# Fitting a nanobody to a basic face of a metallophosphoesterase

Arginine presents a binder with a choice: its charged tip can pair with a carboxylate, while its flat guanidinium group and aliphatic stem can rest against nonpolar side chains. This site, on a metallophosphoesterase from Desulfosarcina, sets several arginines beside a hydrophobic patch, so the problem is where to offer charge and where to offer shape. All structures and binding changes here are a computer model's predictions, not measurements.

Target sequence: MLIYAVADLHGRFQRMQRVRREVAIHRPDVLVLAGDISTPWQPAAMLDTLNCLNLPVLLVRGNSDRRDLVPRLRPFARLRSVHLRRARFNGLEIVGIDGTLPLPFHSRLGFRETELVARVSGMLRPHSVLVVHPPPYGIRDRVLGRFHAGSRAVRRLVNRCSPALVVCGHIHEQAGVETIGPTTVVNCAMGRSGGGALIRYDGQSTPACTMLPPDR

Starting nanobody: QVQLQESGGGLVQAGGSLRLSCAKSGRNYILVNMGWFRQAPGKEREFVAAISLRSGSTNYADSVKGRFTILRDKGMNTAYLQMNSLEPEDTAVYYCAAQIFDITDDNIYDFWGQGTQVTVSS

Residues are numbered sequentially along each chain, not by an antibody scheme. The nanobody's CDR1 lies by the target's Asp29 and Asn90, while CDR3 runs from the target's Pro56 and Phe89 to its Arg80 and Arg85. Every edit is in the nanobody, and each candidate is built on and compared with the current lead, initially the starting design.

## The face around Arg80 and Arg85

Changing Asp106 to Trp in CDR3 is predicted to destabilize the complex. The aspartate forms salt bridges with the target's Arg80 and Arg85, whereas the indole merely leans on Arg85. In this setting, that contact apparently does not repay the lost charge pairing.

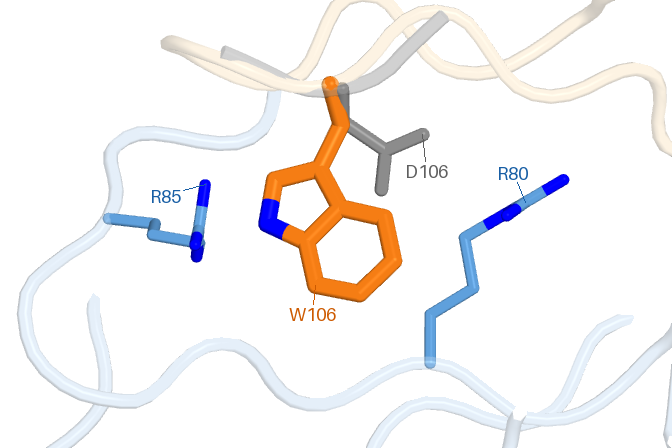
Asp106 to Trp beside target Arg80 and Arg85, with the old side chain gray, the new one orange and target residues blue. The close-ups each come from a single predicted structure, whose polar contacts are dashed; a bond that most other predictions lack is treated as absent in the text.

Combining Ile103 to Asp, Ile108 to Trp and Asp110 to Lys gives a large predicted loss. The model cannot place this candidate reliably. Both isoleucines originally lie against the target's Arg80, and Asp110 pairs with its charge. A lysine there might be repelled, but the three effects cannot be separated.

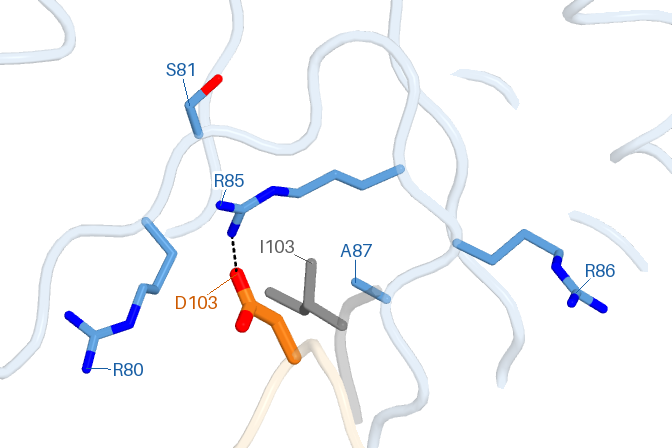
Ile103 to Asp, with target Arg80, Ser81, Arg85, Arg86 and Ala87.

## The surface around Phe89 and Asn90

With Ile100 to Trp, the nanobody is expected to be a stronger binder. Isoleucine touches the target's Pro56 and Phe89. Tryptophan keeps these partners, extends to Met1, Asp29 and Asn90, and hydrogen-bonds to Asn90. The binder's Tyr29 meanwhile leaves Pro56 and Phe89 for Met1. A broad ring with a hydrogen-bond donor seems well suited to a nonpolar patch with a polar rim. This candidate becomes the current lead.

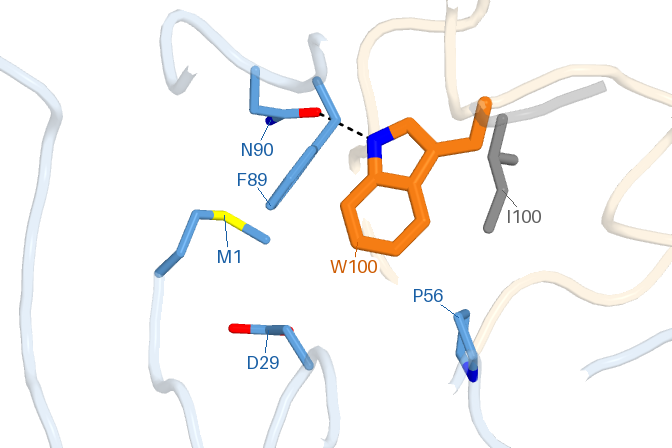
Ile100 to Trp among target Met1, Asp29, Pro56, Phe89 and Asn90.

In CDR1, Ile30 to Leu is predicted to diminish binding sharply. Isoleucine rests against the target's Asn90 and hydrogen-bonds to it through the backbone; the leucine variant has no dependable placement. Moving the side-chain branch may disturb the loop, though the contacts do not explain so large an effect.

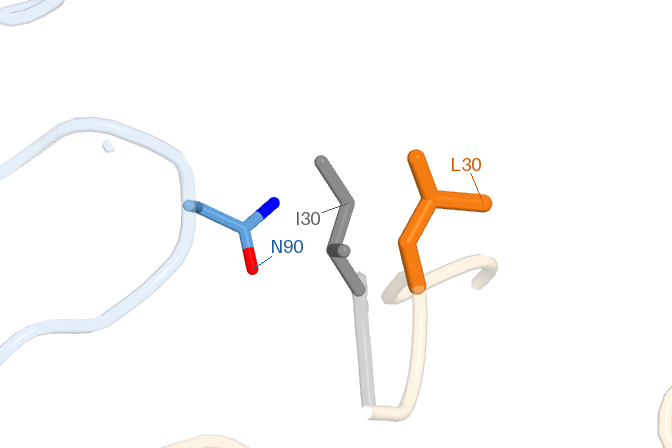
Ile30 to Leu, overlaid on the earlier design's pose, near target Asn90.

## The span of CDR3

Asp106 to Trp, now alongside Trp100, makes the nanobody far less likely to bind, by the model. In the current lead the aspartate only grazes the target's Arg80 and Arg85, so broken salt bridges are an insufficient explanation. The variant's binding geometry is unresolved.

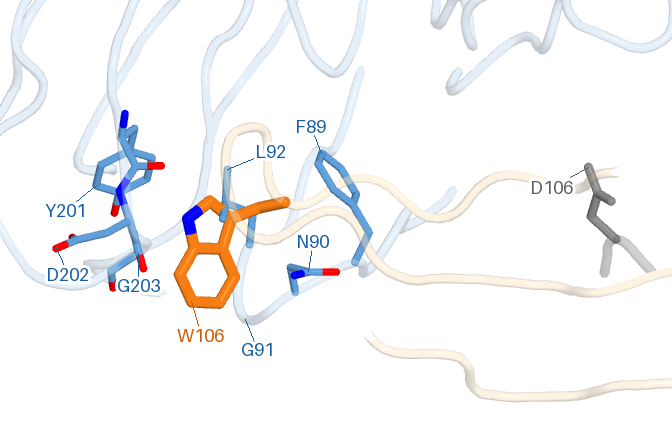
Asp106 to Trp, overlaid on the earlier pose, with target residues including Phe89, Asn90 and Tyr201.

Together, Trp100 to Ile, Thr104 to Ser and Ile108 to Arg leave predicted binding about the same. Position 100 retreats to the target's Pro56 and Phe89. Ser104 gives up threonine's backbone pairing with target Arg86 but makes a backbone hydrogen bond to Arg85. Arg108 stays against target Arg80 despite their like charges and adds a hydrogen bond through its own backbone. The other edits may offset the loss of tryptophan, but the current lead stands.

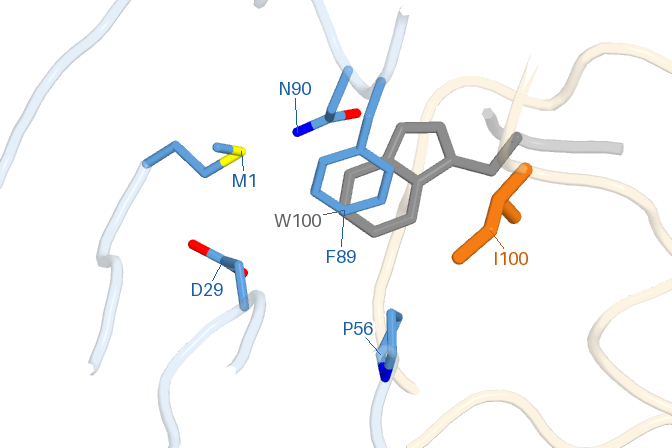
Trp100 to Ile among target Met1, Asp29, Pro56, Phe89 and Asn90.

A candidate carrying Trp100 to Asn, Ile103 to Met and Thr104 to Trp is expected to be a much weaker binder. No trustworthy complex emerges. It removes the indole from the hydrophobic patch and alters both residues lying against the target's Arg85, so any of the edits could be responsible.

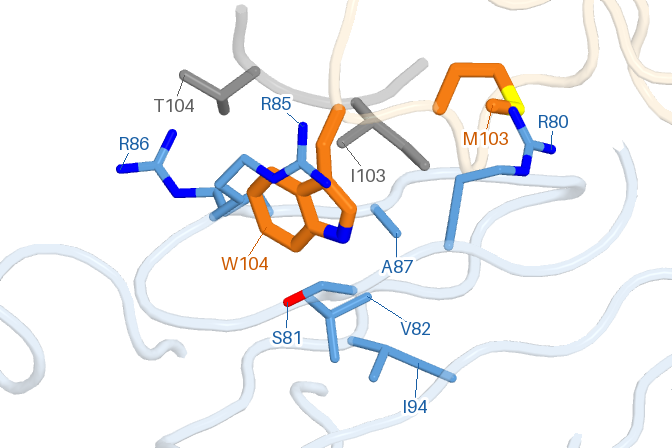
Thr104 to Trp and Ile103 to Met, overlaid on the earlier pose, with target residues including Arg80, Arg85, Arg86 and Ala87.

Asp106 to Pro is predicted to destabilize the complex severely, leaving its arrangement uncertain. The aspartate's contact with target Arg80 and Arg85 is marginal here, so the cost may lie in loop shape: proline restricts the backbone and removes an amide hydrogen.

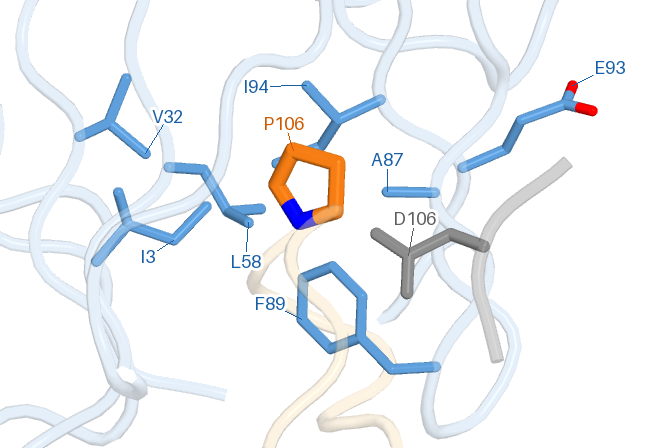
Asp106 to Pro, overlaid on the earlier pose, with target residues including Leu58, Ala87 and Phe89.

For Trp100 to Glu, the result is a large predicted loss. The model finds no convincing fit. Glutamate would bring a negative charge near the target's Asp29 and offer little cover for Pro56 and Phe89, which both isoleucine and tryptophan supply.

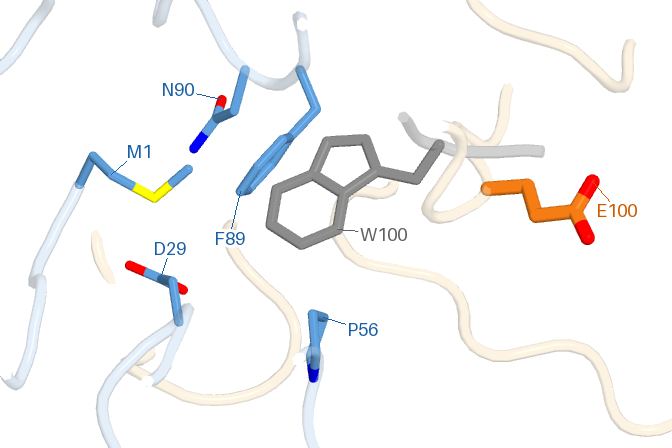
Trp100 to Glu among target Met1, Asp29, Pro56, Phe89 and Asn90.

## The hydrophobic patch and its borders

Changing the binder's Tyr29 to Arg is predicted to diminish binding greatly. Tyrosine lies against the target's Met1 and Asp29 and hydrogen-bonds to the latter. Arginine could in principle pair with that aspartate, yet no reliable complex appears, suggesting that opposite charge cannot replace the ring's fit.

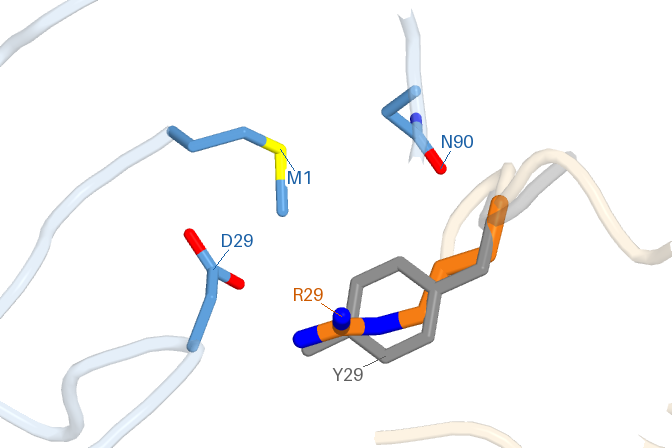
Tyr29 to Arg, overlaid on the earlier pose, near target Met1, Asp29 and Asn90.

Phe101 to Met in CDR3 is predicted to stabilize the complex. Both side chains touch the target's Val30, Pro56, Leu58 and Phe89, so the contacts alone do not explain the difference. An aliphatic chain may settle among these residues more easily than a rigid ring. Met101 joins Trp100 in the current lead.

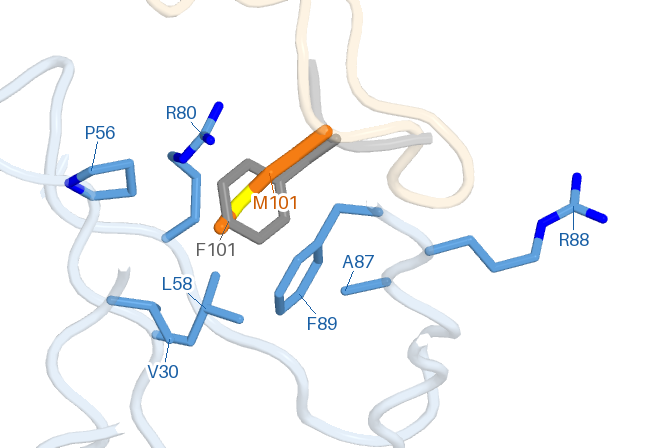
Phe101 to Met, with target residues including Val30, Pro56, Leu58 and Phe89.

With Tyr29 to Glu, the nanobody is much less likely to bind, by the model. Its position on the target becomes uncertain. Repulsion from the target's Asp29 may contribute, but since either charge fares badly, the likelier shared cause is losing tyrosine's fit against Met1 and Asp29.

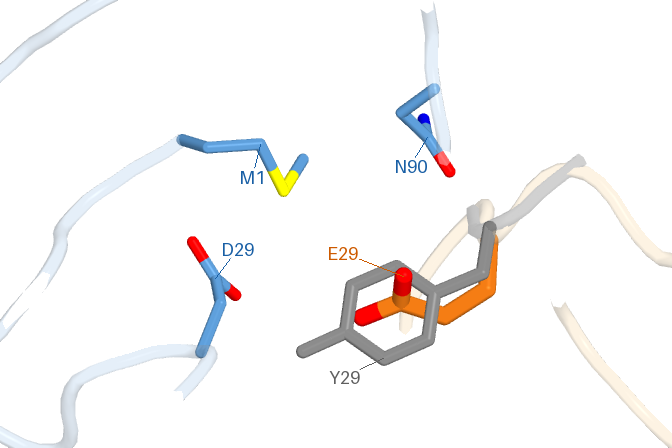
Tyr29 to Glu, overlaid on the earlier pose, near target Met1, Asp29 and Asn90.

Met101 to Ile brings no appreciable predicted change. Isoleucine keeps the target's Pro56 and Phe89, lets go of Val30 and Leu58, and gains a backbone hydrogen bond to Arg80. The binder's Trp100 takes up Val30, while its Thr104 loses contacts with target Arg85 and Arg86. These shifts seem to balance, and methionine stays.

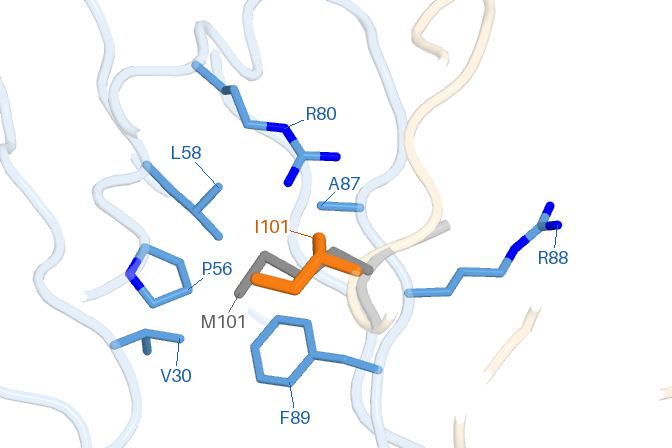
Met101 to Ile, with target residues including Val30, Pro56, Leu58, Arg80 and Phe89.

## The arginine face and the flanking loops

Ile103 to His is expected to make a far weaker binder. Isoleucine nestles among the target's Arg80, Arg85 and Ala87, whereas the histidine variant cannot be placed with assurance. A flat, polar ring is plausibly a poor match for a niche formed by arginine stems and a methyl group.

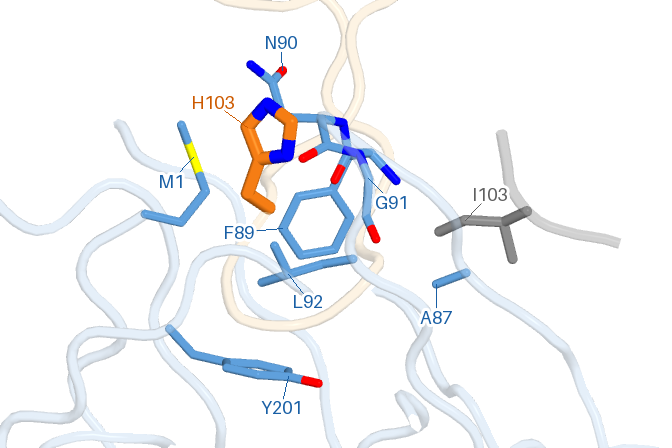
Ile103 to His, overlaid on the earlier pose, with target residues including Ala87, Phe89 and Asn90.

The combination of Asn33 to Ser, Asp106 to Trp and Ile108 to Arg is predicted to boost binding. Position 33, in CDR1, has no steady target contact before or after. Position 106 trades salt bridges with target Arg80 and Arg85, present again in the current lead, for an indole spread across Val70, Leu73, Arg80, Ser81 and Arg85, plus a backbone hydrogen bond to Arg80. Arg108 remains against target Arg80, now touches Ala77, and hydrogen-bonds to the backbone of Phe76 and Ala77, which may offset the nearby like charge.

Trp106 alone gave predicted losses in earlier leads, so its fit here probably depends on the accompanying edits or on Met101. No single edit can take the credit, and all three pass into the current lead.

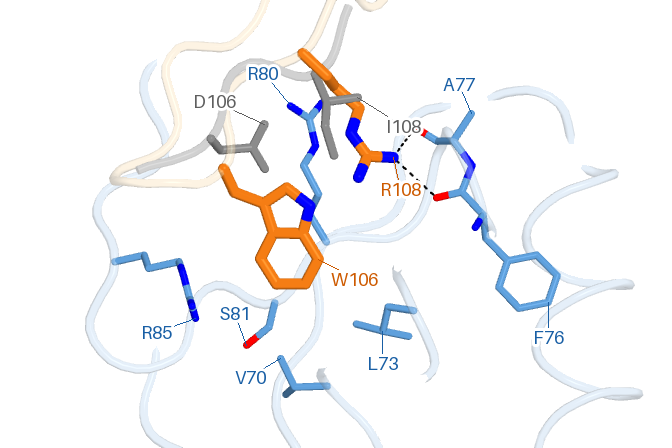
Asp106 to Trp and Ile108 to Arg, with target Val70, Leu73, Phe76, Ala77, Arg80, Ser81 and Arg85.

Ile30 to Tyr, Ile103 to Leu and Asp110 to Tyr together produce a large predicted loss. The model settles on no credible arrangement. The edits alter the contact with target Asn90, reshape the side chain beside Ala87 and remove the salt bridge to Arg80; their separate costs are unknown.

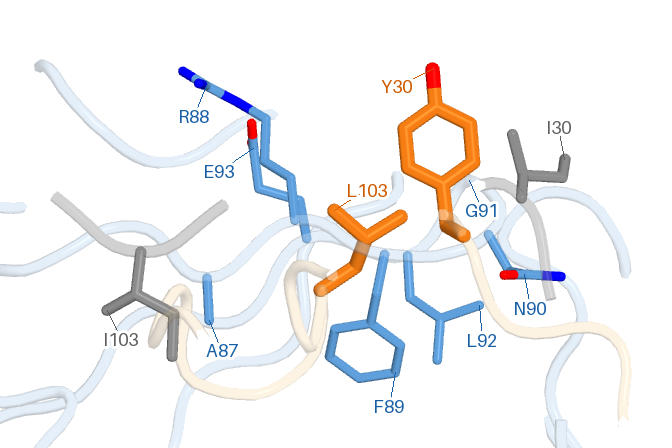
Ile103 to Leu and Ile30 to Tyr, overlaid on the earlier pose, with target residues including Ala87, Phe89 and Asn90.

## The whole interface

The best design overall carries Ser33, Trp100, Met101, Trp106 and Arg108. It is expected to be a much stronger binder than the starting nanobody, and its interface is modelled with confidence.

Final nanobody: QVQLQESGGGLVQAGGSLRLSCAKSGRNYILVSMGWFRQAPGKEREFVAAISLRSGSTNYADSVKGRFTILRDKGMNTAYLQMNSLEPEDTAVYYCAAQWMDITDWNRYDFWGQGTQVTVSS

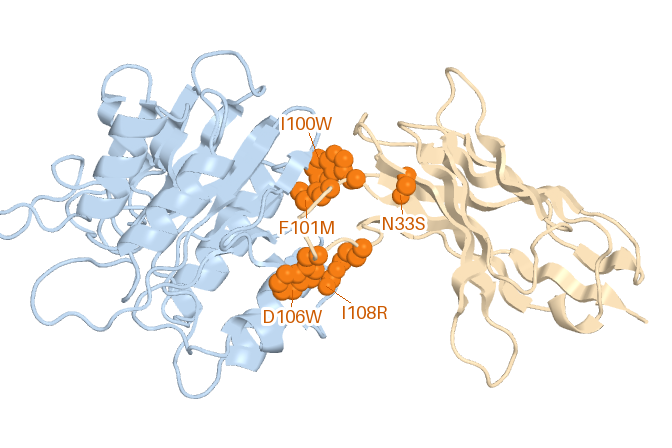
The final complex, with the target pale blue, the binder pale orange and side chains that differ from the start as orange spheres.

On the target's patch around Pro56 and Phe89, the predictions favor tryptophan at binder position 100 and an aliphatic residue, methionine or isoleucine, at 101. In CDR1 they favor keeping Tyr29 against target Met1 and Asp29, and Ile30 against Asn90.

On the arginine face, they favor Ile103 for nonpolar contact, and Trp106 with Arg108 as a set that also includes Ser33. The favored design retains Asp110's salt bridge to target Arg80 and the backbone pairing of binder Asp102 and Thr104 with target Arg88 and Arg86, though none of these is tested in isolation.

The predictions argue against charge at binder position 29, leucine at 30, glutamate at 100, histidine at 103, and proline or an unaccompanied tryptophan at 106. Basic as this site is, the modelled gains come with nonpolar fit and hydrogen bonding rather than with added acidic residues.